Fitting a nanobody to the helices of FlgN

A helical surface poses a chemical problem for a binder. Most of its backbone hydrogen bonds are already satisfied, so recognition falls largely to side chains. On this site of FlgN from Clostridium, greasy leucines and isoleucine lie among acidic, basic and neutral polar residues, and a binder has to cover the former without leaving the latter short of partners.

The target sequence: MEIDVEVIINKLEYKVNELTFRNKDLEKLGAIKDSLDEEYRCELIKEFLSLSLNNKNISITGDIARGNREIAQLRLNRDLAKIRYYSMKSSIENIKIEIEVLRGMLTWLSAEF

The starting nanobody, 124 residues long: QVQLVESGGGLVQAGGSLTLSCVASGRTSGLVQMGWFRQAPGKEREFVAAIERIGDTTNYADSVKGRFTISRDDAKNTVYLQMNSLKPEETAVYYCAATYDWELTSDPSDYDYWGQGTQVTVSS

Folding the sequences together gives this model.
Amino acid sequence: MEIDVEVIINKLEYKVNELTFRNKDLEKLGAIKDSLDEEYRCELIKEFLSLSLNNKNISITGDIARGNREIAQLRLNRDLAKIRYYSMKSSIENIKIEIEVLRGMLTWLSAEF
Amino acid sequence: QVQLVESGGGLVQAGGSLTLSCVASGRTSGLVQMGWFRQAPGKEREFVAAIERIGDTTNYADSVKGRFTISRDDAKNTVYLQMNSLKPEETAVYYCAATYDWELTSDPSDYDYWGQGTQVTVSS
């Protein structure tokens, strides 16, 4: 197998650059996730309090508030943002593993010569 | 909950250039896509360009590729459309649109928020 050291170095440089961009994207995804989580929590509490002031049965008031269509949409938006955030975090770990593999290949090629 | 305000429209000669801006305000932290659509009199609303907040992935209508560039400035919650080599048939009201939907799309029904529009007129 003829593996060119320059090709591996170029792939490594590409992956390190990709890692930098992915970390910036992770920061953006984190901000989105936290903002949507805060918004959901705030709106849920408002709905819960509104229902409680109207003498609703307190034991099911939480279920009624969470069943509100607008609250459910906020919950979905938050959950989707969480999925995207943790998916990007996993992708970053995969890139780090790829970098270690490429570094290992360079070490192996150095030992051959 | 989100307001979109377009600016930069106007009259321009064929072959000229124009830059549109769209400023988002309100509950903007969850917006993941913004884009531009246009509507000429008597025609349906047409996709022009969109950009994802994550990864800055862009999508363009075939009719504007190479001439129009969409970009954004997160600090200002602003999306820009640079329009070069404008043609008379591109005369239309240009609308800014935004969505919480993660799927990049050219379908106007997938966008949750719309601006009031800005007129672009390209004279022969």

Nothing here is measured in a lab: both the structures and the outcomes come from computation. Numbering runs sequentially along each chain and follows no antibody scheme. Each candidate carries mutations in the nanobody's binding loops, the CDRs, and is compared with the template, the best design so far.

1. What does S29N + I54D do? Result: the modelled interaction gets weaker, and no reliable pose emerges. In the template, Ile54 of CDR2 rests against FlgN's Asp25, Lys28 and Leu29, while Ser29 of CDR1 only grazes the target. Aspartate probably suits that partly greasy, partly acidic spot poorly, though neither mutation is tested alone.

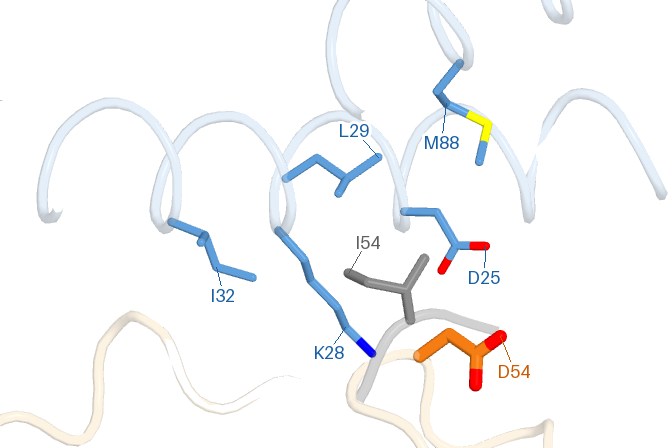
I54D laid onto the template's pose near FlgN's Asp25, Lys28 and Leu29, with the old side chain gray, the new one orange and target residues blue. Here and below, any dashes link polar atoms that lie close in one sampled model; the description keeps to bonds found in a majority of the models.

2. How does R27V + S29N + V32N, all in CDR1, fare? Result: it is predicted to bind more weakly. The template's Arg27 forms salt bridges with FlgN's Glu39 and Glu43, which valine cannot do, while the other mutations replace marginal contacts. With no dependable pose, lost charge pairing is only a plausible cause.

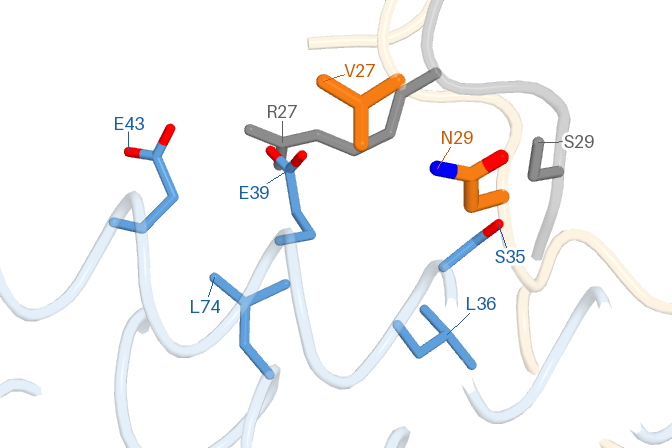
R27V and S29N with FlgN's Ser35, Glu39 and Glu43.

3. What about R27H + W102M? Result: the pair is expected to hurt, and the placement becomes uncertain. Trp102 in CDR3 lies against FlgN's Leu29, Ile32, Ala81 and Arg84, and methionine offers less surface to cover them. Histidine, short and mostly neutral, is also an unlikely substitute for Arg27 in its salt bridges.

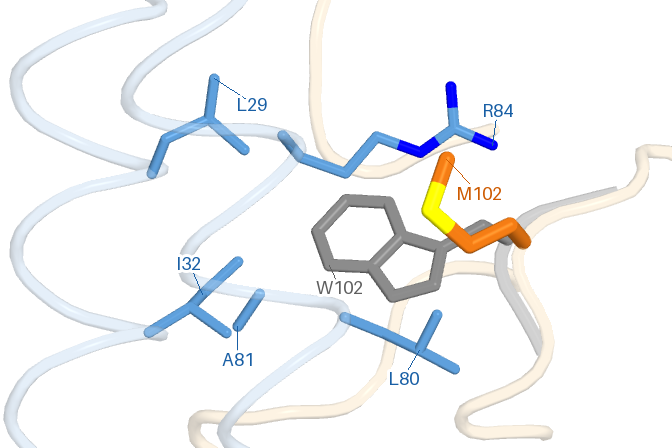
W102M laid onto the template's pose beside FlgN's Leu29, Ile32, Ala81 and Arg84.

4. What happens with Y100S + D101R in CDR3? Result: the modelled interaction gets much stronger, and this becomes the template. Tyr100 only brushed FlgN's Asn77, and Asp101 had no lasting partner. Now Ser100 makes a backbone hydrogen bond to Asn77, while Arg101 lies along the target's Gln73 and hydrogen-bonds to it. A smaller residue beside a long donor may let the loop settle, since Trp102 also gains a bond to Asn77's backbone. In CDR1, Gly30 gains a backbone bond to FlgN's Ser35, and Arg27 trades Glu39 and Glu43 for Glu38.

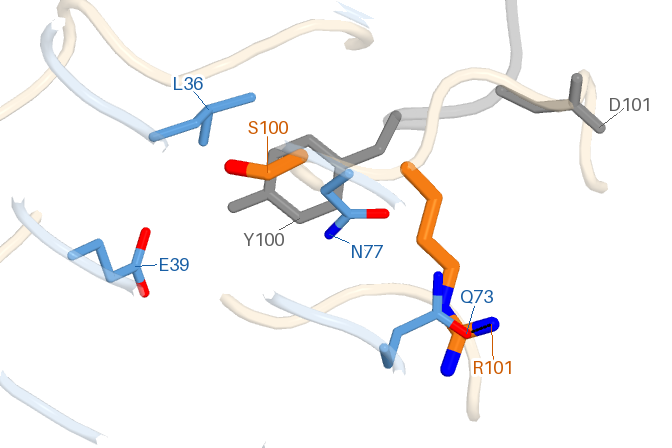
Y100S and D101R with FlgN's Gln73 and Asn77.

5. Where does G30V + L31F + R101G lead? Result: predicted binding is far weaker, with no trustworthy pose. Glycine cannot reproduce Arg101's side-chain contact with FlgN's Gln73, and CDR1 gains bulk near the target's Ser35 and Ile32. Either change could contribute.

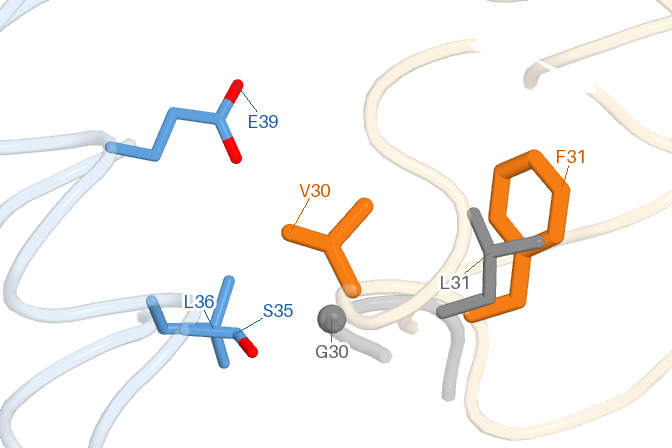
G30V and L31F near FlgN's Ser35, Leu36 and Glu39.

6. What is the effect of R27Y + W102V? Result: it is predicted to be very harmful, leaving the pose unresolved. Tyrosine lacks the charge that pairs Arg27 with FlgN's Glu38. Valine is probably too small to replace Trp102, which now spans the target's Leu29, Ile32, Asn77, Leu80, Ala81 and Arg84.

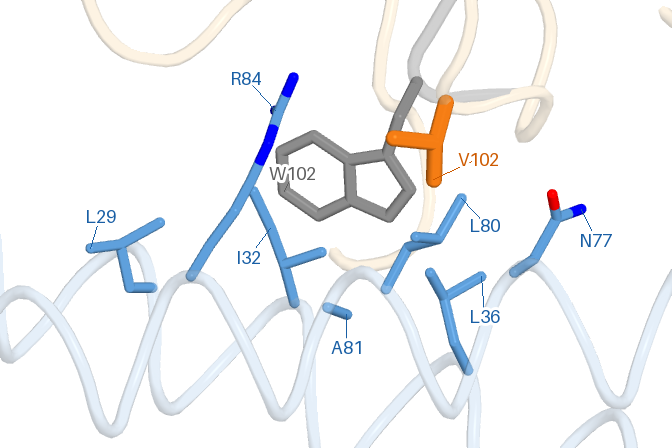
W102V among FlgN's Leu29, Ile32, Leu80, Ala81 and Arg84.

7. How does I54V + R101L compare? Result: the modelled interaction gets much weaker. Val54 keeps FlgN's Lys28 and Leu29, exchanging Ile32 for Asp25. Leu101 cannot hydrogen-bond to the target's Gln73 and hardly reaches it, and Trp102 loses its bond to Asn77's backbone. The polar losses around CDR3 look the likelier cause.

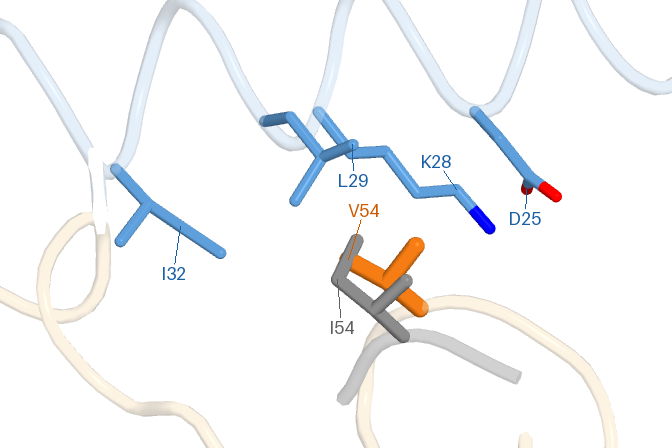
I54V with FlgN's Asp25, Lys28, Leu29 and Ile32.

8. What comes of G30V + R53T? Result: this candidate is predicted to bind more tightly and takes over as the template. Gly30's backbone bond to FlgN's Ser35 gives way to Val30 nestling against Ser35 and Leu36, and Arg27 gains a bond to Ser35's backbone. Thr53, like the arginine before it, skims the target's Lys28 and Ile32. Added nonpolar contact could explain the gain, as could removing a positive charge near Lys28.

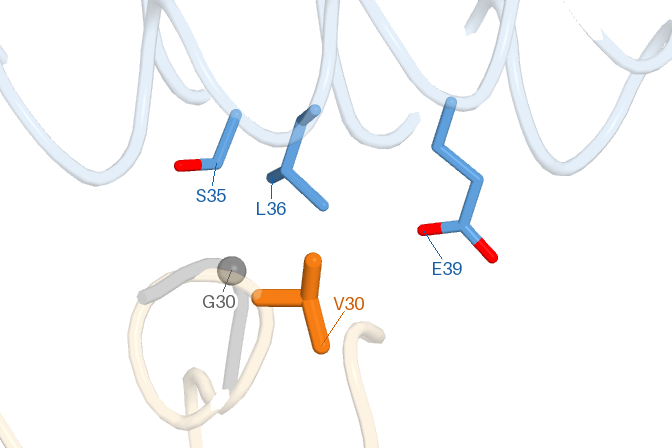
G30V beside FlgN's Ser35 and Leu36.

9. And V30A + L31F + S100T? Result: these mutations are expected to hurt badly. Ala30 still meets FlgN's Ser35 and Leu36, and Phe31 stays as peripheral as leucine was. Thr100 even adds contact with the target's Leu36 and further hydrogen bonding to Asn77. Arg27 loses its bond to Ser35's backbone, but the contacts do not explain so large a drop.

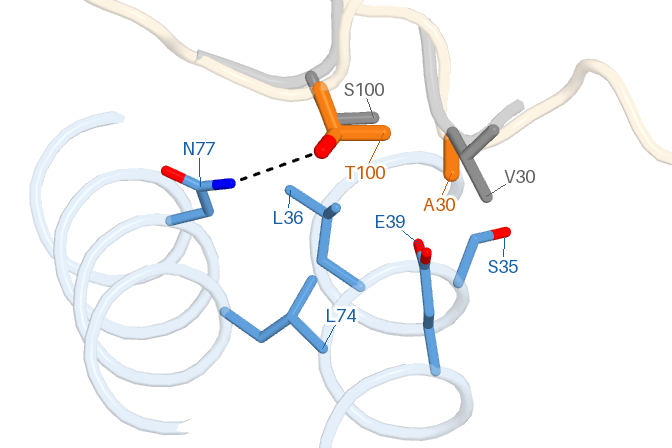
V30A and S100T with FlgN's Ser35, Leu36 and Asn77.

10. What does L31E + S100R bring? Result: the modelled interaction weakens sharply, and no convincing pose is found. Glutamate puts a charge where Leu31 grazes FlgN's nonpolar Ile32. Arginine may crowd the spot where the small Ser100 makes its backbone bond to the target's Asn77.

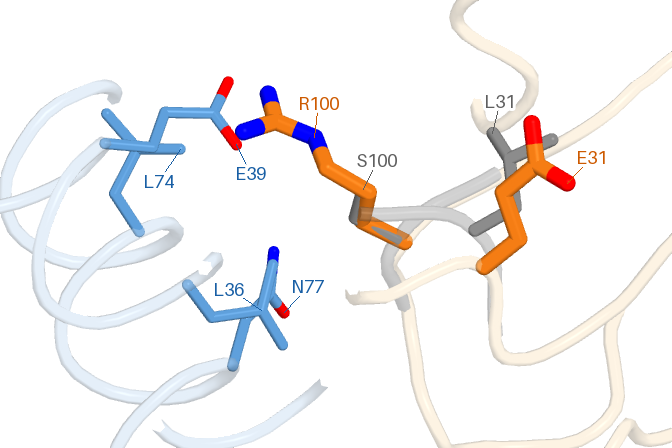
S100R and L31E laid onto the template's pose near FlgN's Leu36, Glu39 and Asn77.

11. How does E52L + W102M turn out? Result: it is predicted to bind more weakly. Position 52 has no persistent target contact either way. Met102 retains FlgN's Leu80, Ala81 and Arg84 but gives up Leu29, Ile32 and Asn77, suggesting that the broad indole ring is needed to bridge the helices. A new bond from Ser29 to the target's Ser35 apparently does not compensate.

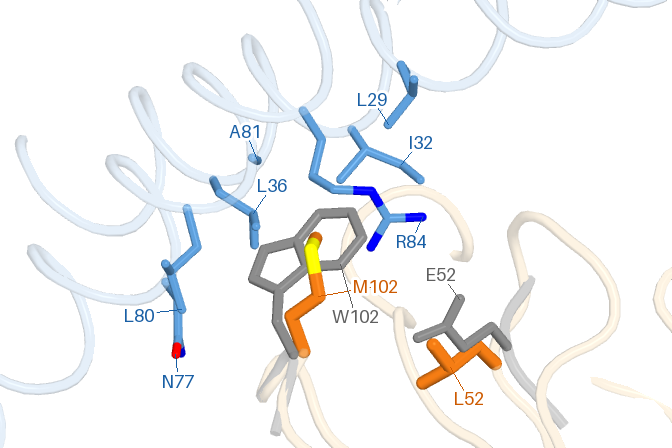
W102M and E52L with FlgN's Leu29, Ile32, Leu80, Ala81 and Arg84.

12. What follows from S100R + R101D? Result: the combination is predicted to be very harmful, with no settled pose. Arginine moves along CDR3 into the small residue's place by FlgN's Asn77, leaving a short acid to face Gln73. Having an arginine somewhere in this loop seems not to be enough.

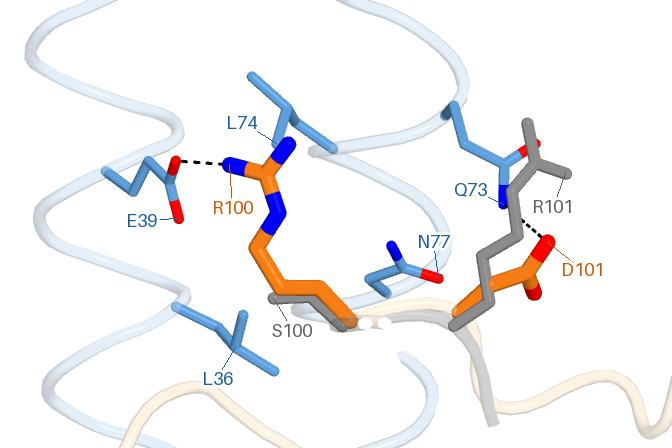
S100R and R101D near FlgN's Gln73 and Asn77.

13. What does S29T + L31S change? Result: the pair is predicted to be harmless but no real help, so the template stays. Thr29 turns light touches into packing against FlgN's Ala31 and Ile32 and a hydrogen bond to Ser35. Ser31 remains at the fringe of the target's Ile32. Extra contacts do not guarantee a better design.

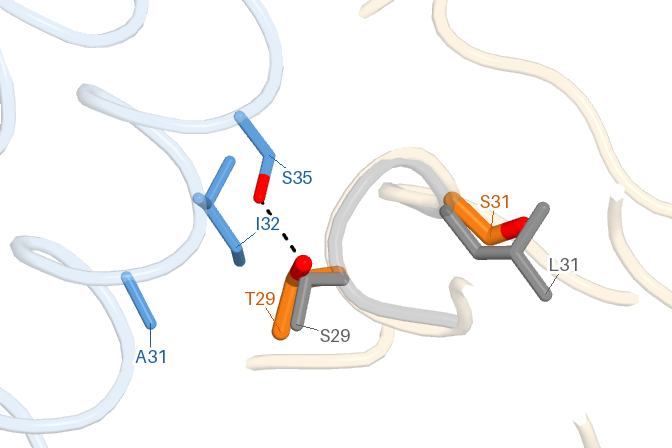
S29T and L31S beside FlgN's Ala31, Ile32 and Ser35.

14. How about R101H + W102M? Result: modelled binding becomes far weaker. His101 still leans on FlgN's Gln73 but makes no hydrogen bond, and Met102 again lets go of Leu29, Ile32 and Asn77. Ser100 loses its bond to Asn77 too, although Ser29 gains one to the target's Ser35. The drop exceeds that of candidate 11, consistent with Arg101 mattering as well.

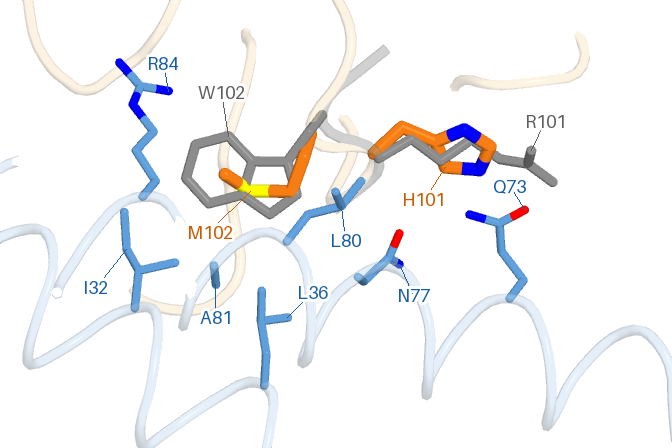
W102M and R101H with FlgN's Ile32, Gln73, Asn77 and Leu80.

15. What does E52L + I54V + T57S do in CDR2? Result: it is expected to help, and it becomes the template. Leu52 just reaches FlgN's Arg84, where glutamate had no stable contact. Val54 keeps the target's Asp25, Lys28 and Leu29 but drops Ile32, and position 57 stays off the interface. These small shifts do not explain the gain. They do suggest that the setbacks in candidates 7 and 11 came from R101L and W102M.

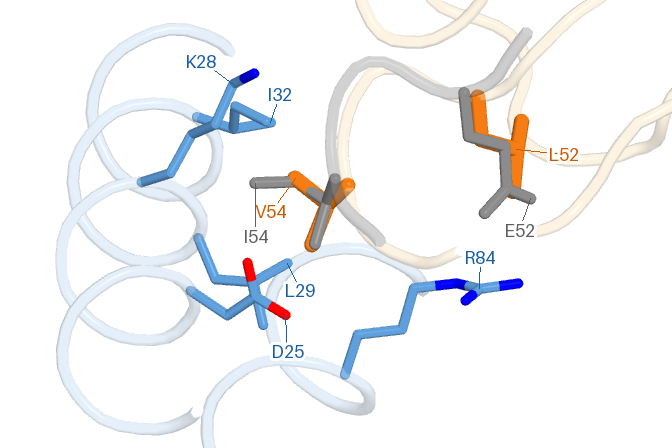
I54V and E52L with FlgN's Asp25, Lys28, Leu29 and Arg84.

16. How does R27Y + G55E + E103I perform? Result: it is predicted to bind much more weakly. Tyr27 hydrogen-bonds to FlgN's Ser35 and Glu38 but forfeits arginine's salt bridge. Glu55 replaces a glancing contact with the target's Asp25 by a salt bridge to Arg84, and position 103 remains out of contact. Ser29 gains a bond to Ser35 while Ser100 loses its bond to Asn77, so the new pairings may come at the cost of CDR3's fit.

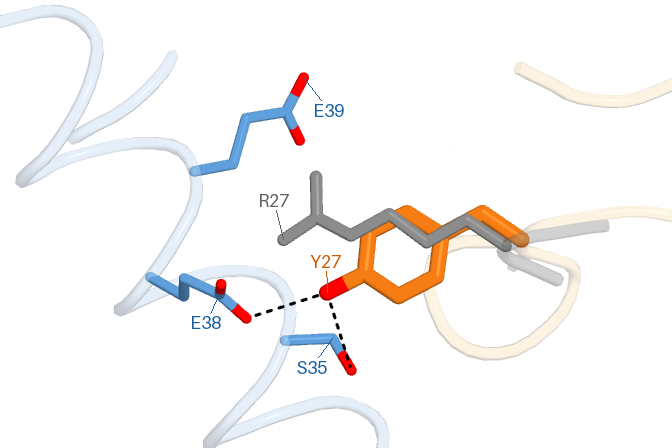
R27Y beside FlgN's Ser35, Glu38 and Glu39.

17. What is the outcome of T53D + G55D + Y113E? Result: the modelled interaction is much weaker, and the pose is unreliable. Thr53 in the template makes a backbone bond to FlgN's Lys28, while Gly55 and Tyr113 sit at the edges of the target's Asp25 and Glu39, respectively. New acids beside those acids may be repelled.

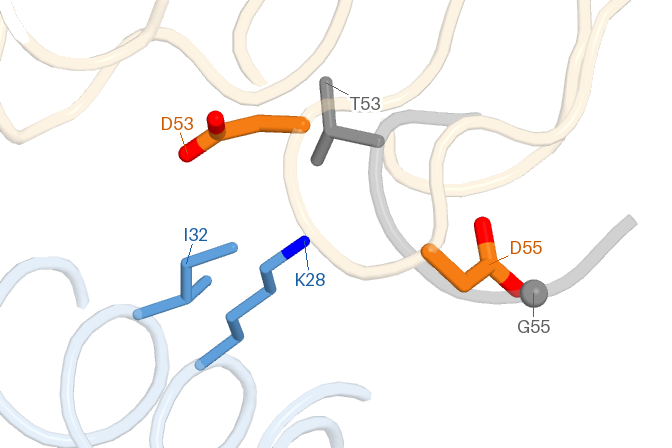
T53D and G55D near FlgN's Lys28 and Ile32.

18. What happens with R27G + R101D? Result: the pair is expected to hurt greatly. Gly27 has no lasting contact, giving up arginine's links to FlgN's Glu38 and Ser35. Asp101 only brushes the target's Gln73 and Asn77, and Trp102 slips off Leu29. Both arginines probably help anchor their loops, though their shares cannot be separated.

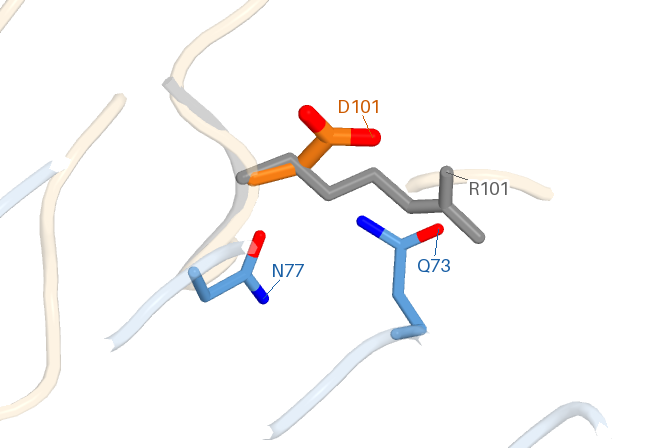
R101D beside FlgN's Gln73 and Asn77.

The best design is candidate 15, which carries G30V + E52L + R53T + I54V + T57S + Y100S + D101R. It is predicted to bind far more tightly than the start, with moderate confidence in the modelled interface.

Its sequence: QVQLVESGGGLVQAGGSLTLSCVASGRTSVLVQMGWFRQAPGKEREFVAAILTVGDSTNYADSVKGRFTISRDDAKNTVYLQMNSLKPEETAVYYCAATSRWELTSDPSDYDYWGQGTQVTVSS

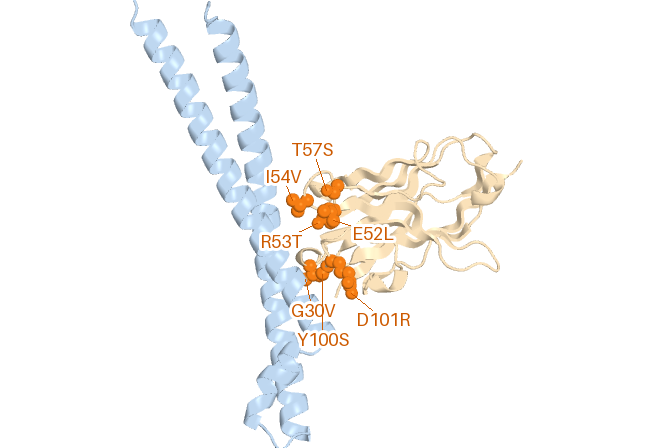
The final complex, with FlgN pale blue, the nanobody pale orange and side chains that differ from the start as orange spheres.

So what does FlgN want from a binder? The predictions favor a CDR3 with a small serine at 100 beside the target's Asn77, a long hydrogen-bond donor such as arginine at 101 for Gln73, and tryptophan at 102 to span the patch from Leu29 and Ile32 to Leu80, Ala81 and Arg84. In CDR1, they favor arginine at 27 for the target's Glu38 and valine at 30 against Ser35 and Leu36. In CDR2, the preferred design has threonine at 53, making a backbone bond to FlgN's Lys28, and a compact nonpolar residue at 54 by Leu29. Framework Asp74 also pairs with Lys28, despite the nanobody's like-charged Arg72 nearby.

The predictions disfavor replacing Arg27 or Arg101, shrinking Trp102, enlarging Ser100, and adding acids at binder positions 53 to 55. Because every candidate combines mutations, these preferences are inferred from patterns, and none is established for a single position alone.